Interviewer: A tryptophan sits on a helix of our target, a probable hydrolase from Aquaspirillaceae, with arginines nearby. The target sequence is: MPTPTVIRAGCYRKLLSRLDDAFDVHAIERIGHDPRYPVSDNWPHLVDEMEQAIAAVGRPVIGVGHSLGGALTVMVALRRPDLFRGLVILDSPLMSPWRSRGLWAAKRLGRIEAITPAGVTLRRRDAFDSTDAMQAYFAAKRPFSRFDPDVLADYARLGSEPSDGGVRLAFRPEIEYRVYCTLPHVWSRLARPLAMPAVYVVGQQTDVIKPADLRFIRRRLGMQVEPAPGSHLFPLEYPLATADLVTRLAAGW

The starting design, a 66-residue minibinder, is: MKYVELRIRRVGEDFEVELKVDDDFEYEISDREDAEELADIIMKIANADNDDEDIRVRIIMEDFDQ

The two are predicted to dock like this:
Amino acid sequence: MPTPTVIRAGCYRKLLSRLDDAFDVHAIERIGHDPRYPVSDNWPHLVDEMEQAIAAVGRPVIGVGHSLGGALTVMVALRRPDLFRGLVILDSPLMSPWRSRGLWAAKRLGRIEAITPAGVTLRRRDAFDSTDAMQAYFAAKRPFSRFDPDVLADYARLGSEPSDGGVRLAFRPEIEYRVYCTLPHVWSRLARPLAMPAVYVVGQQTDVIKPADLRFIRRRLGMQVEPAPGSHLFPLEYPLATADLVTRLAAGW
Amino acid sequence: MKYVELRIRRVGEDFEVELKVDDDFEYEISDREDAEELADIIMKIANADNDDEDIRVRIIMEDFDQ
């Protein structure tokens, strides 16, 4: 059975549950939290972590990834095409050469927070008296206010852990910050046509993906590009529609 | 003090783009939209003066019709 790849399974539960109707789903959780695979510049160890997790399935998969997970999935697919029957990539930051150069300059100049949400991520409130308090707090905040209600509940309940008489976010803000500070700027060096059927799905209201990225994705990675309603976070805004789209795109793989 | 210089030259329908950060240098041929996106990124970097080292920024647009 084809296998989607998802980094943070808790908030993707509704999407994954619908995919399970059509696929044998294997979810990958908490990438970047294993000290054997540190978060470092251009993510070489995160790619190793993702590769190990995919290879452990034991047969070629349909790789499905969103954002960080999608970028890592593409990097693994470029290295290990034998692991994949196909790819569906959901609004992941596969950056054009010149956006990659800007990112390189920002890293060199110590100004990564100027061009990524790294600083906002680090300053996010991550501790609450209860999961109910966490859910209520985030329900009022963009981008969380656009989430499917069940996704938001899952973010609070399944994406948290006990801490000092309350709860805290399980995917730690410090790790997310480090991920943004180390975003790959090497896409032009990695790029070649993907060796399996591959579709890139871009949110129609994305503020992360630019036209230059889509040209790079089409020309250098050889992916088909499909639009979907929603923002960069459309899989969390419309989890059932996203799952149905993935199922349709992967038909016959 | 750190220095960033973006130099953009039109060469026919393409652009020659040079990005220099201190002593490091990158060069590539690009189209107009890509050059404009890089310029926007460099301006965001320049405007993000927080408390750290100042950055001198220079963006040069040259018009070559040959």

What are your answers based on?

Designer: Every structure and binding outcome here is predicted by a model rather than measured. That tryptophan is target W98, and any residue numbered above 66 likewise belongs to the target.

Interviewer: Would you expect V4->G + L38->I to destabilise the complex?

Designer: No, it is predicted to be greatly stabilised, and this variant becomes the incumbent, our best design so far. Glycine in strand 1 gives up most of valine's contact with target L109, while I38, on the binder's helix, lies against W98 as leucine did. Binder L19 now reaches W98 and E37 pairs with R99, although S30 and D34 stop packing against W98 and D31 loses R215. The interface may be settling differently, but neither substitution can take the credit alone.

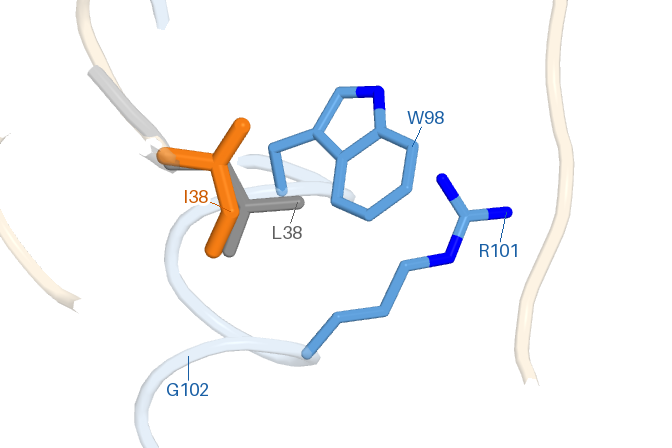
L38->I near target W98, R101 and G102, with the old side chain gray, the new one orange and target residues blue. The close-ups each come from a single predicted structure, whose polar contacts are dashed; the text goes by what most predictions agree on, which may be fewer bonds.

Interviewer: Is the E26->D + I38->R variant going to bind worse?

Designer: Yes, far worse in the prediction, with no reliable placement on the target. E26, in strand 3, touches target W98 and forms a salt bridge with R101, which the shorter aspartate might struggle to reach. Arginine at 38 would put positive charge in a hydrophobic contact near the target's arginines. Either could be responsible.

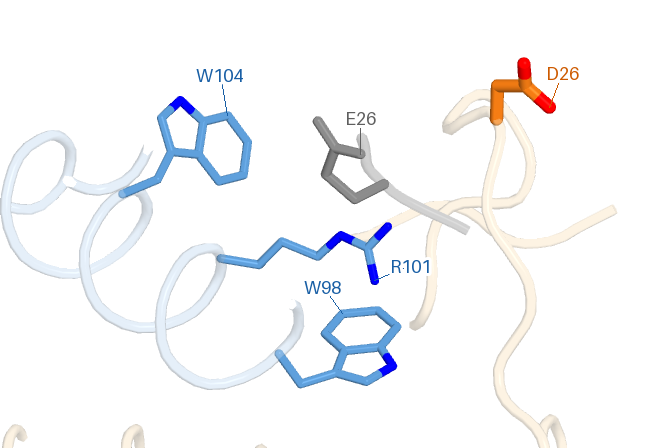
E26->D near target W98, R101 and W104, with the variant laid onto the earlier design's pose.

Interviewer: Label E26->F + A39->L as a gain, a loss or neutral for binding.

Designer: A predicted gain, and both are carried forward. Phenylalanine gives up the salt bridge but lies against target W98, R101 and now W104, and binder L19 adds contact with A105. An aromatic ring plausibly suits this patch of tryptophans and arginine. Helix position 39 makes no consistent target contact before or after, though it could contribute indirectly.

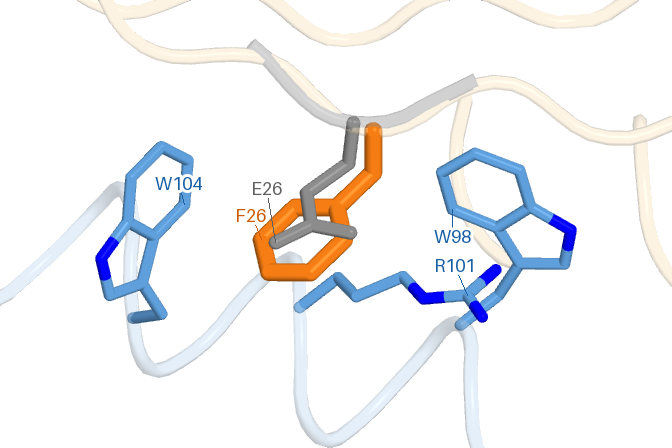
E26->F beside target W98, R101 and W104.

Interviewer: In the model, does V21->T + E33->D tighten or loosen the complex?

Designer: It loosens the modelled complex considerably. V21, in strand 2, nestles among target W104, A105, R108 and L109; threonine keeps only W104. The side chains are similar in size, so the hydroxyl probably suits this greasy spot poorly. Binder helix position 33 also loses its salt bridge to R215, and D24 its bridge to R108.

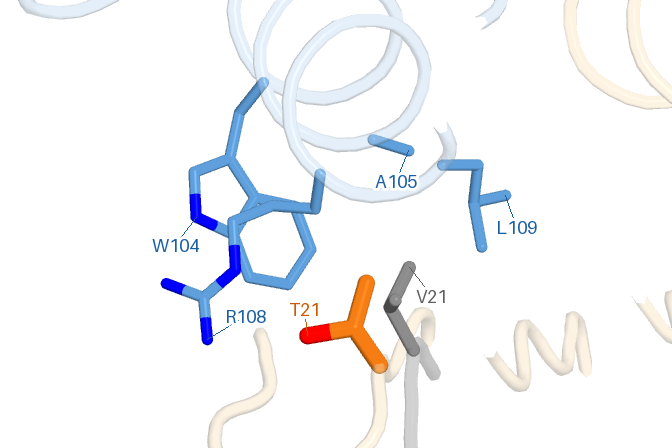
V21->T among target W104, A105, R108 and L109.

Interviewer: Can L19->A + F26->Y be regarded as beneficial for engaging the target?

Designer: No, it is predicted to be highly detrimental, and the binder's placement becomes uncertain. L19, in strand 2, spans target W98, R101, W104 and A105, so alanine may leave a hollow. Tyrosine adds a hydroxyl beside the same patch, and its effect cannot be separated out.

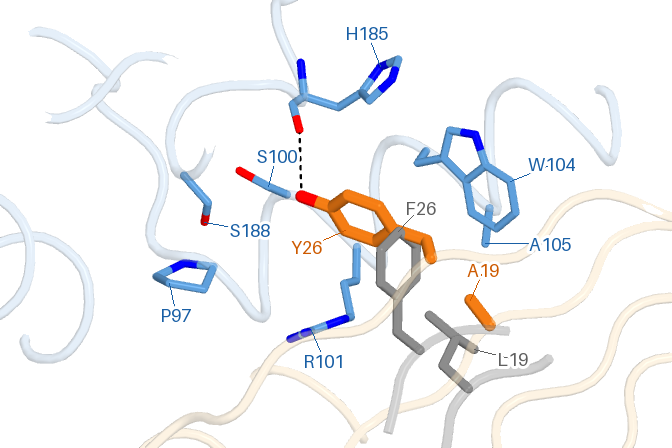
L19->A + F26->Y, with target residues including R101, W104 and A105.

Interviewer: Should I38->F + I41->Q be considered a downgrade from the incumbent?

Designer: Yes, a large predicted downgrade, without a trustworthy bound structure. On the incumbent's helix, I38 meets target W98, and I41 covers R99, G102 and I115. Phenylalanine may be too bulky, or glutamine too polar for the surface around that glycine.

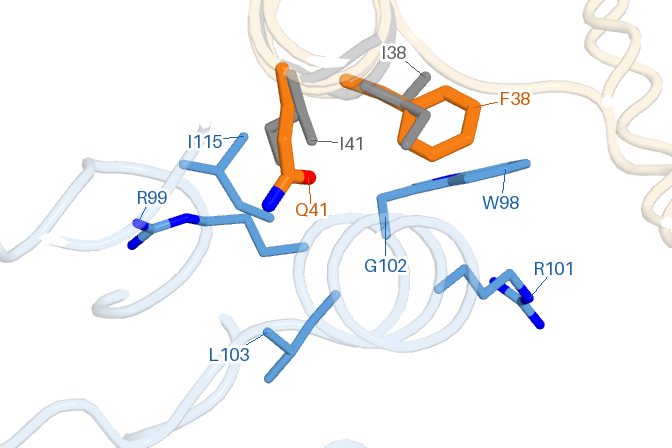
I38->F + I41->Q, with target residues including W98, R99, G102 and I115.

Interviewer: Would you expect L19->Q + S30->I to destabilise the complex?

Designer: Yes, the prediction is strong destabilisation. Glutamine hydrogen-bonds to the backbone of target R101, but retains only W104 from leucine's broad packing. In strand 3, isoleucine replaces serine's hydrogen bond to W98 with nonpolar contact, and binder F26 loses W98. New contacts elsewhere, including a hydrogen bond from binder E28 to W98, apparently cannot compensate.

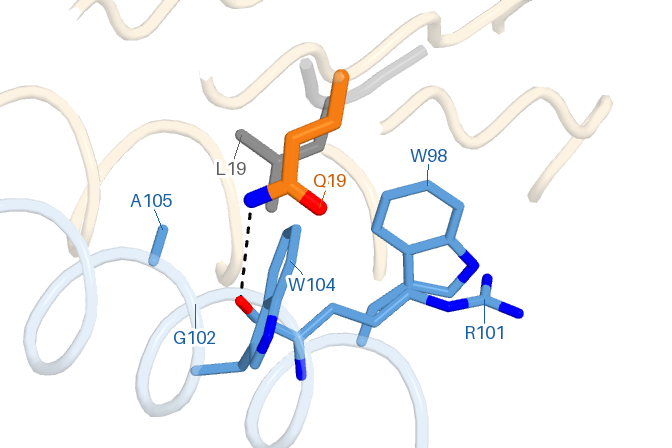
L19->Q among target W98, R101, G102, W104 and A105.

Interviewer: Is K2->M + K44->W going to bind worse?

Designer: Yes, it is expected to bind much worse, and no convincing arrangement emerges. K2 in strand 1 rests against target L109, and K44 on the helix against I115. Both replacements are more hydrophobic, and the rigid tryptophan might crowd its neighbours, but the contacts do not establish a cause.

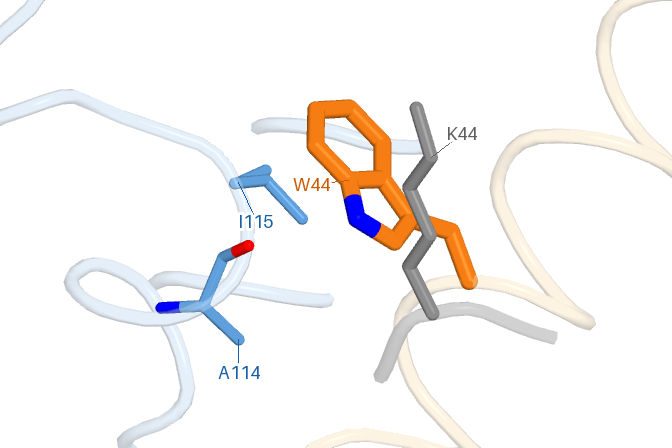
K44->W beside target A114 and I115.

Interviewer: How would you label E33->D alone: gain, loss or neutral?

Designer: Neutral in the prediction, so the incumbent stays. The shorter acid still pairs with target R215, and binder D22 picks up R108. This suggests that threonine was the main problem in V21->T + E33->D.

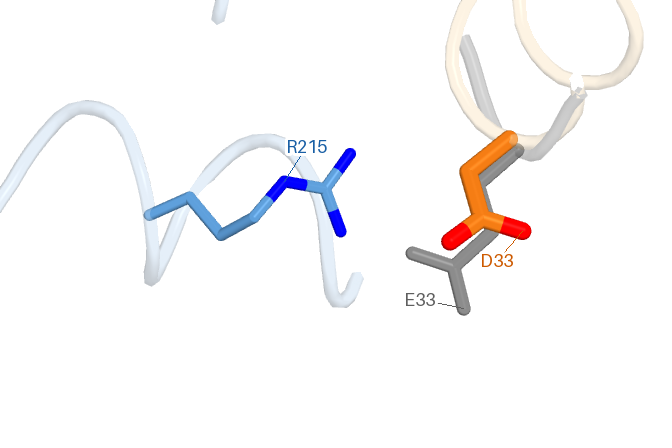
E33->D beside target R215.

Interviewer: Does E33->D + D34->S tighten or loosen the modelled complex?

Designer: It loosens it greatly in the model. Binder D33 keeps target R215, but its helix neighbour 34 loses that salt bridge and, as serine, only grazes the target. Binder L19 loses A105 and E37 its bridge to R99, although D31 gains one to R215. Since E33->D alone is neutral, removing the acid at 34 is the likely cause.

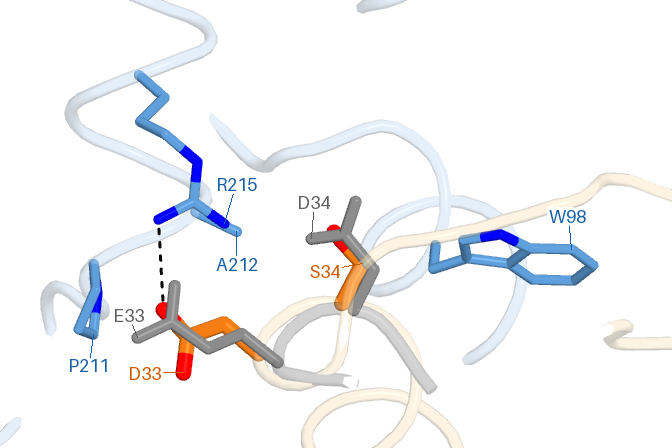
E33->D + D34->S near target W98, P211, A212 and R215.

Interviewer: Can D22->N + F26->L be regarded as beneficial?

Designer: No, it is computed to be very detrimental. Binder loop position 22 only brushes target R108 either way. Leucine at 26 keeps R101 and W104 but loses W98, and binder L19 slips off A105. The ring's broader reach probably matters, though losing negative charge at 22 may also count.

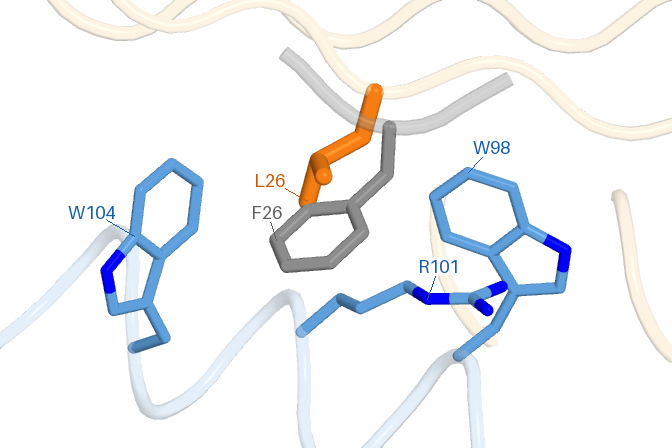
F26->L beside target W98, R101 and W104.

Interviewer: Is K44->R + N50->R a downgrade from the incumbent?

Designer: No, the prediction is essentially a lateral move, and it is not kept. On the binder's helix, arginine at 44 lies against target I115 as lysine did. Position 50 still touches R111 but now brings a like charge close to it, with no evident net cost.

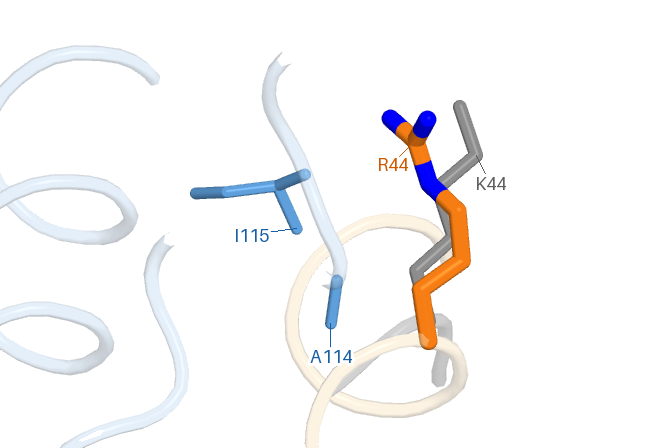
K44->R beside target A114 and I115.

Interviewer: Would you expect D49->S to destabilise the complex?

Designer: No, it is predicted to be stabilised, making this the incumbent. Near the end of the binder's helix, aspartate hardly reaches target R111, whereas serine hydrogen-bonds to it. The backbone of binder A48 and the acid of D52 also engage R111, while I55 loses it. A small polar residue seems to let the arginine settle among better-placed partners.

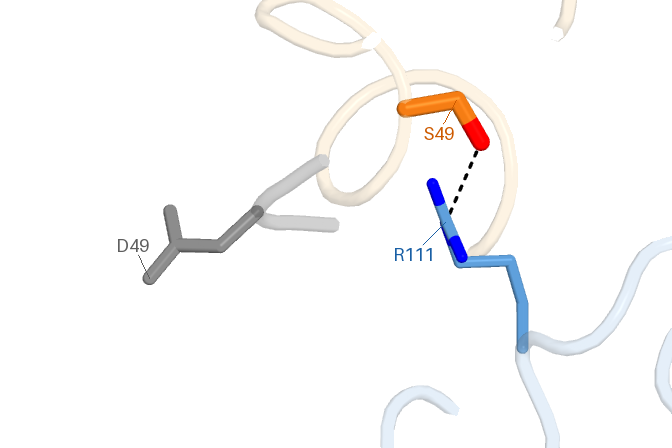
D49->S beside target R111, with the old binder laid onto the new pose.

Interviewer: Is E28->D going to bind worse?

Designer: No, about equally by the prediction, so E28 stays. Either acid at this strand 3 position touches target W98 and forms a salt bridge with R101, suggesting some latitude in length.

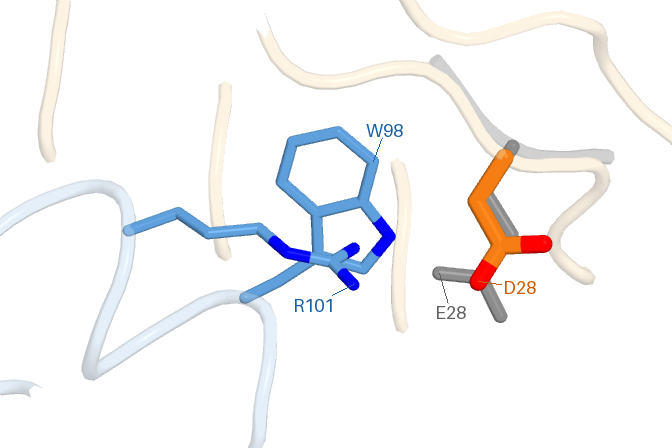
E28->D beside target W98 and R101.

Interviewer: Gain, loss or neutral for E37->D + I42->M?

Designer: A predicted gain, and both helix substitutions join the incumbent. Aspartate loses the salt bridge to target R99 but still touches it, meets K210, and no longer sits close to the negative D213. Position 42 only skims A105 either way. Elsewhere, binder D22 pairs with R108, D31 pairs with R215, and D34 meets W98. Relief of repulsion is plausible, but neither substitution is tested alone.

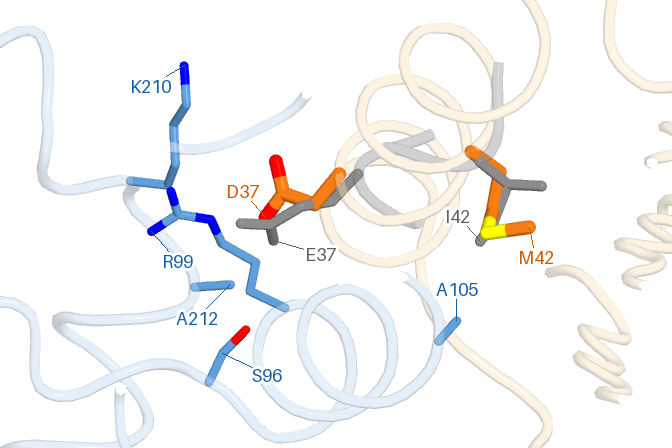
E37->D + I42->M, with target residues including R99, A105 and K210.

Interviewer: Does D24->I + E33->D tighten or loosen the complex?

Designer: Neither; modelled binding is about unchanged, and the incumbent stands. Isoleucine in strand 3 keeps target W104 but cannot form aspartate's salt bridge with R108. Binder D33 retains R215, while D34 loses that bridge and L19 loses W104. The contacts do not explain why these losses cost so little.

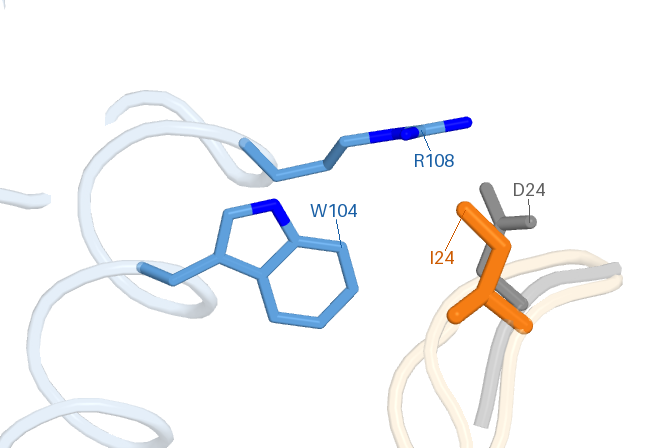
D24->I beside target W104 and R108.

Interviewer: Which design comes out best overall?

Designer: The one carrying V4->G + E26->F + E37->D + L38->I + A39->L + I42->M + D49->S. It is predicted to bind far better than the start, with a confidently modelled interface. Its sequence is: MKYGELRIRRVGEDFEVELKVDDDFFYEISDREDAEDILDIMMKIANASNDDEDIRVRIIMEDFDQ

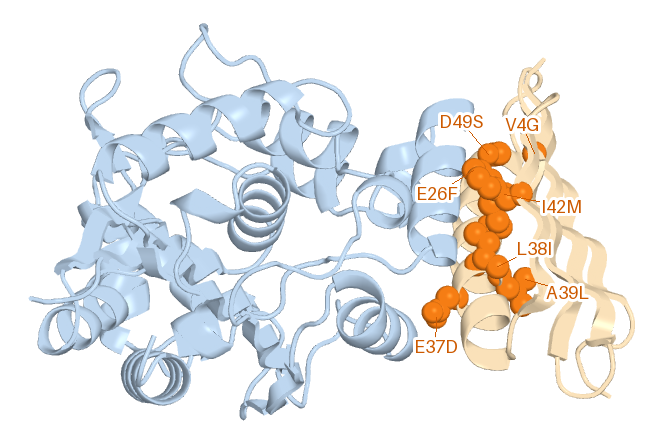
The whole final complex, with the target pale blue, the binder pale orange and side chains that differ from the start as orange spheres.

Interviewer: So what does this target want from a binder?

Designer: The predictions favor hydrophobic cover along the target helix from W98 to L109. The binder's strands supply leucine at 19, valine at 21 and phenylalanine at 26, and its helix supplies isoleucines at 38 and 41. Around that core, they favor polar partners for the target's arginines: an acid at binder 34 for R215, either acid at 28 and 33 for R101 and R215 respectively, and serine at 49 for R111.

They argue against shrinking the core side chains, making them polar, or putting charge or bulk at 38, although that evidence comes from paired substitutions. Salt bridges are best judged individually, since variants that give them up at binder 26 and 37 improve predicted binding, while the one with serine at 34 does much worse.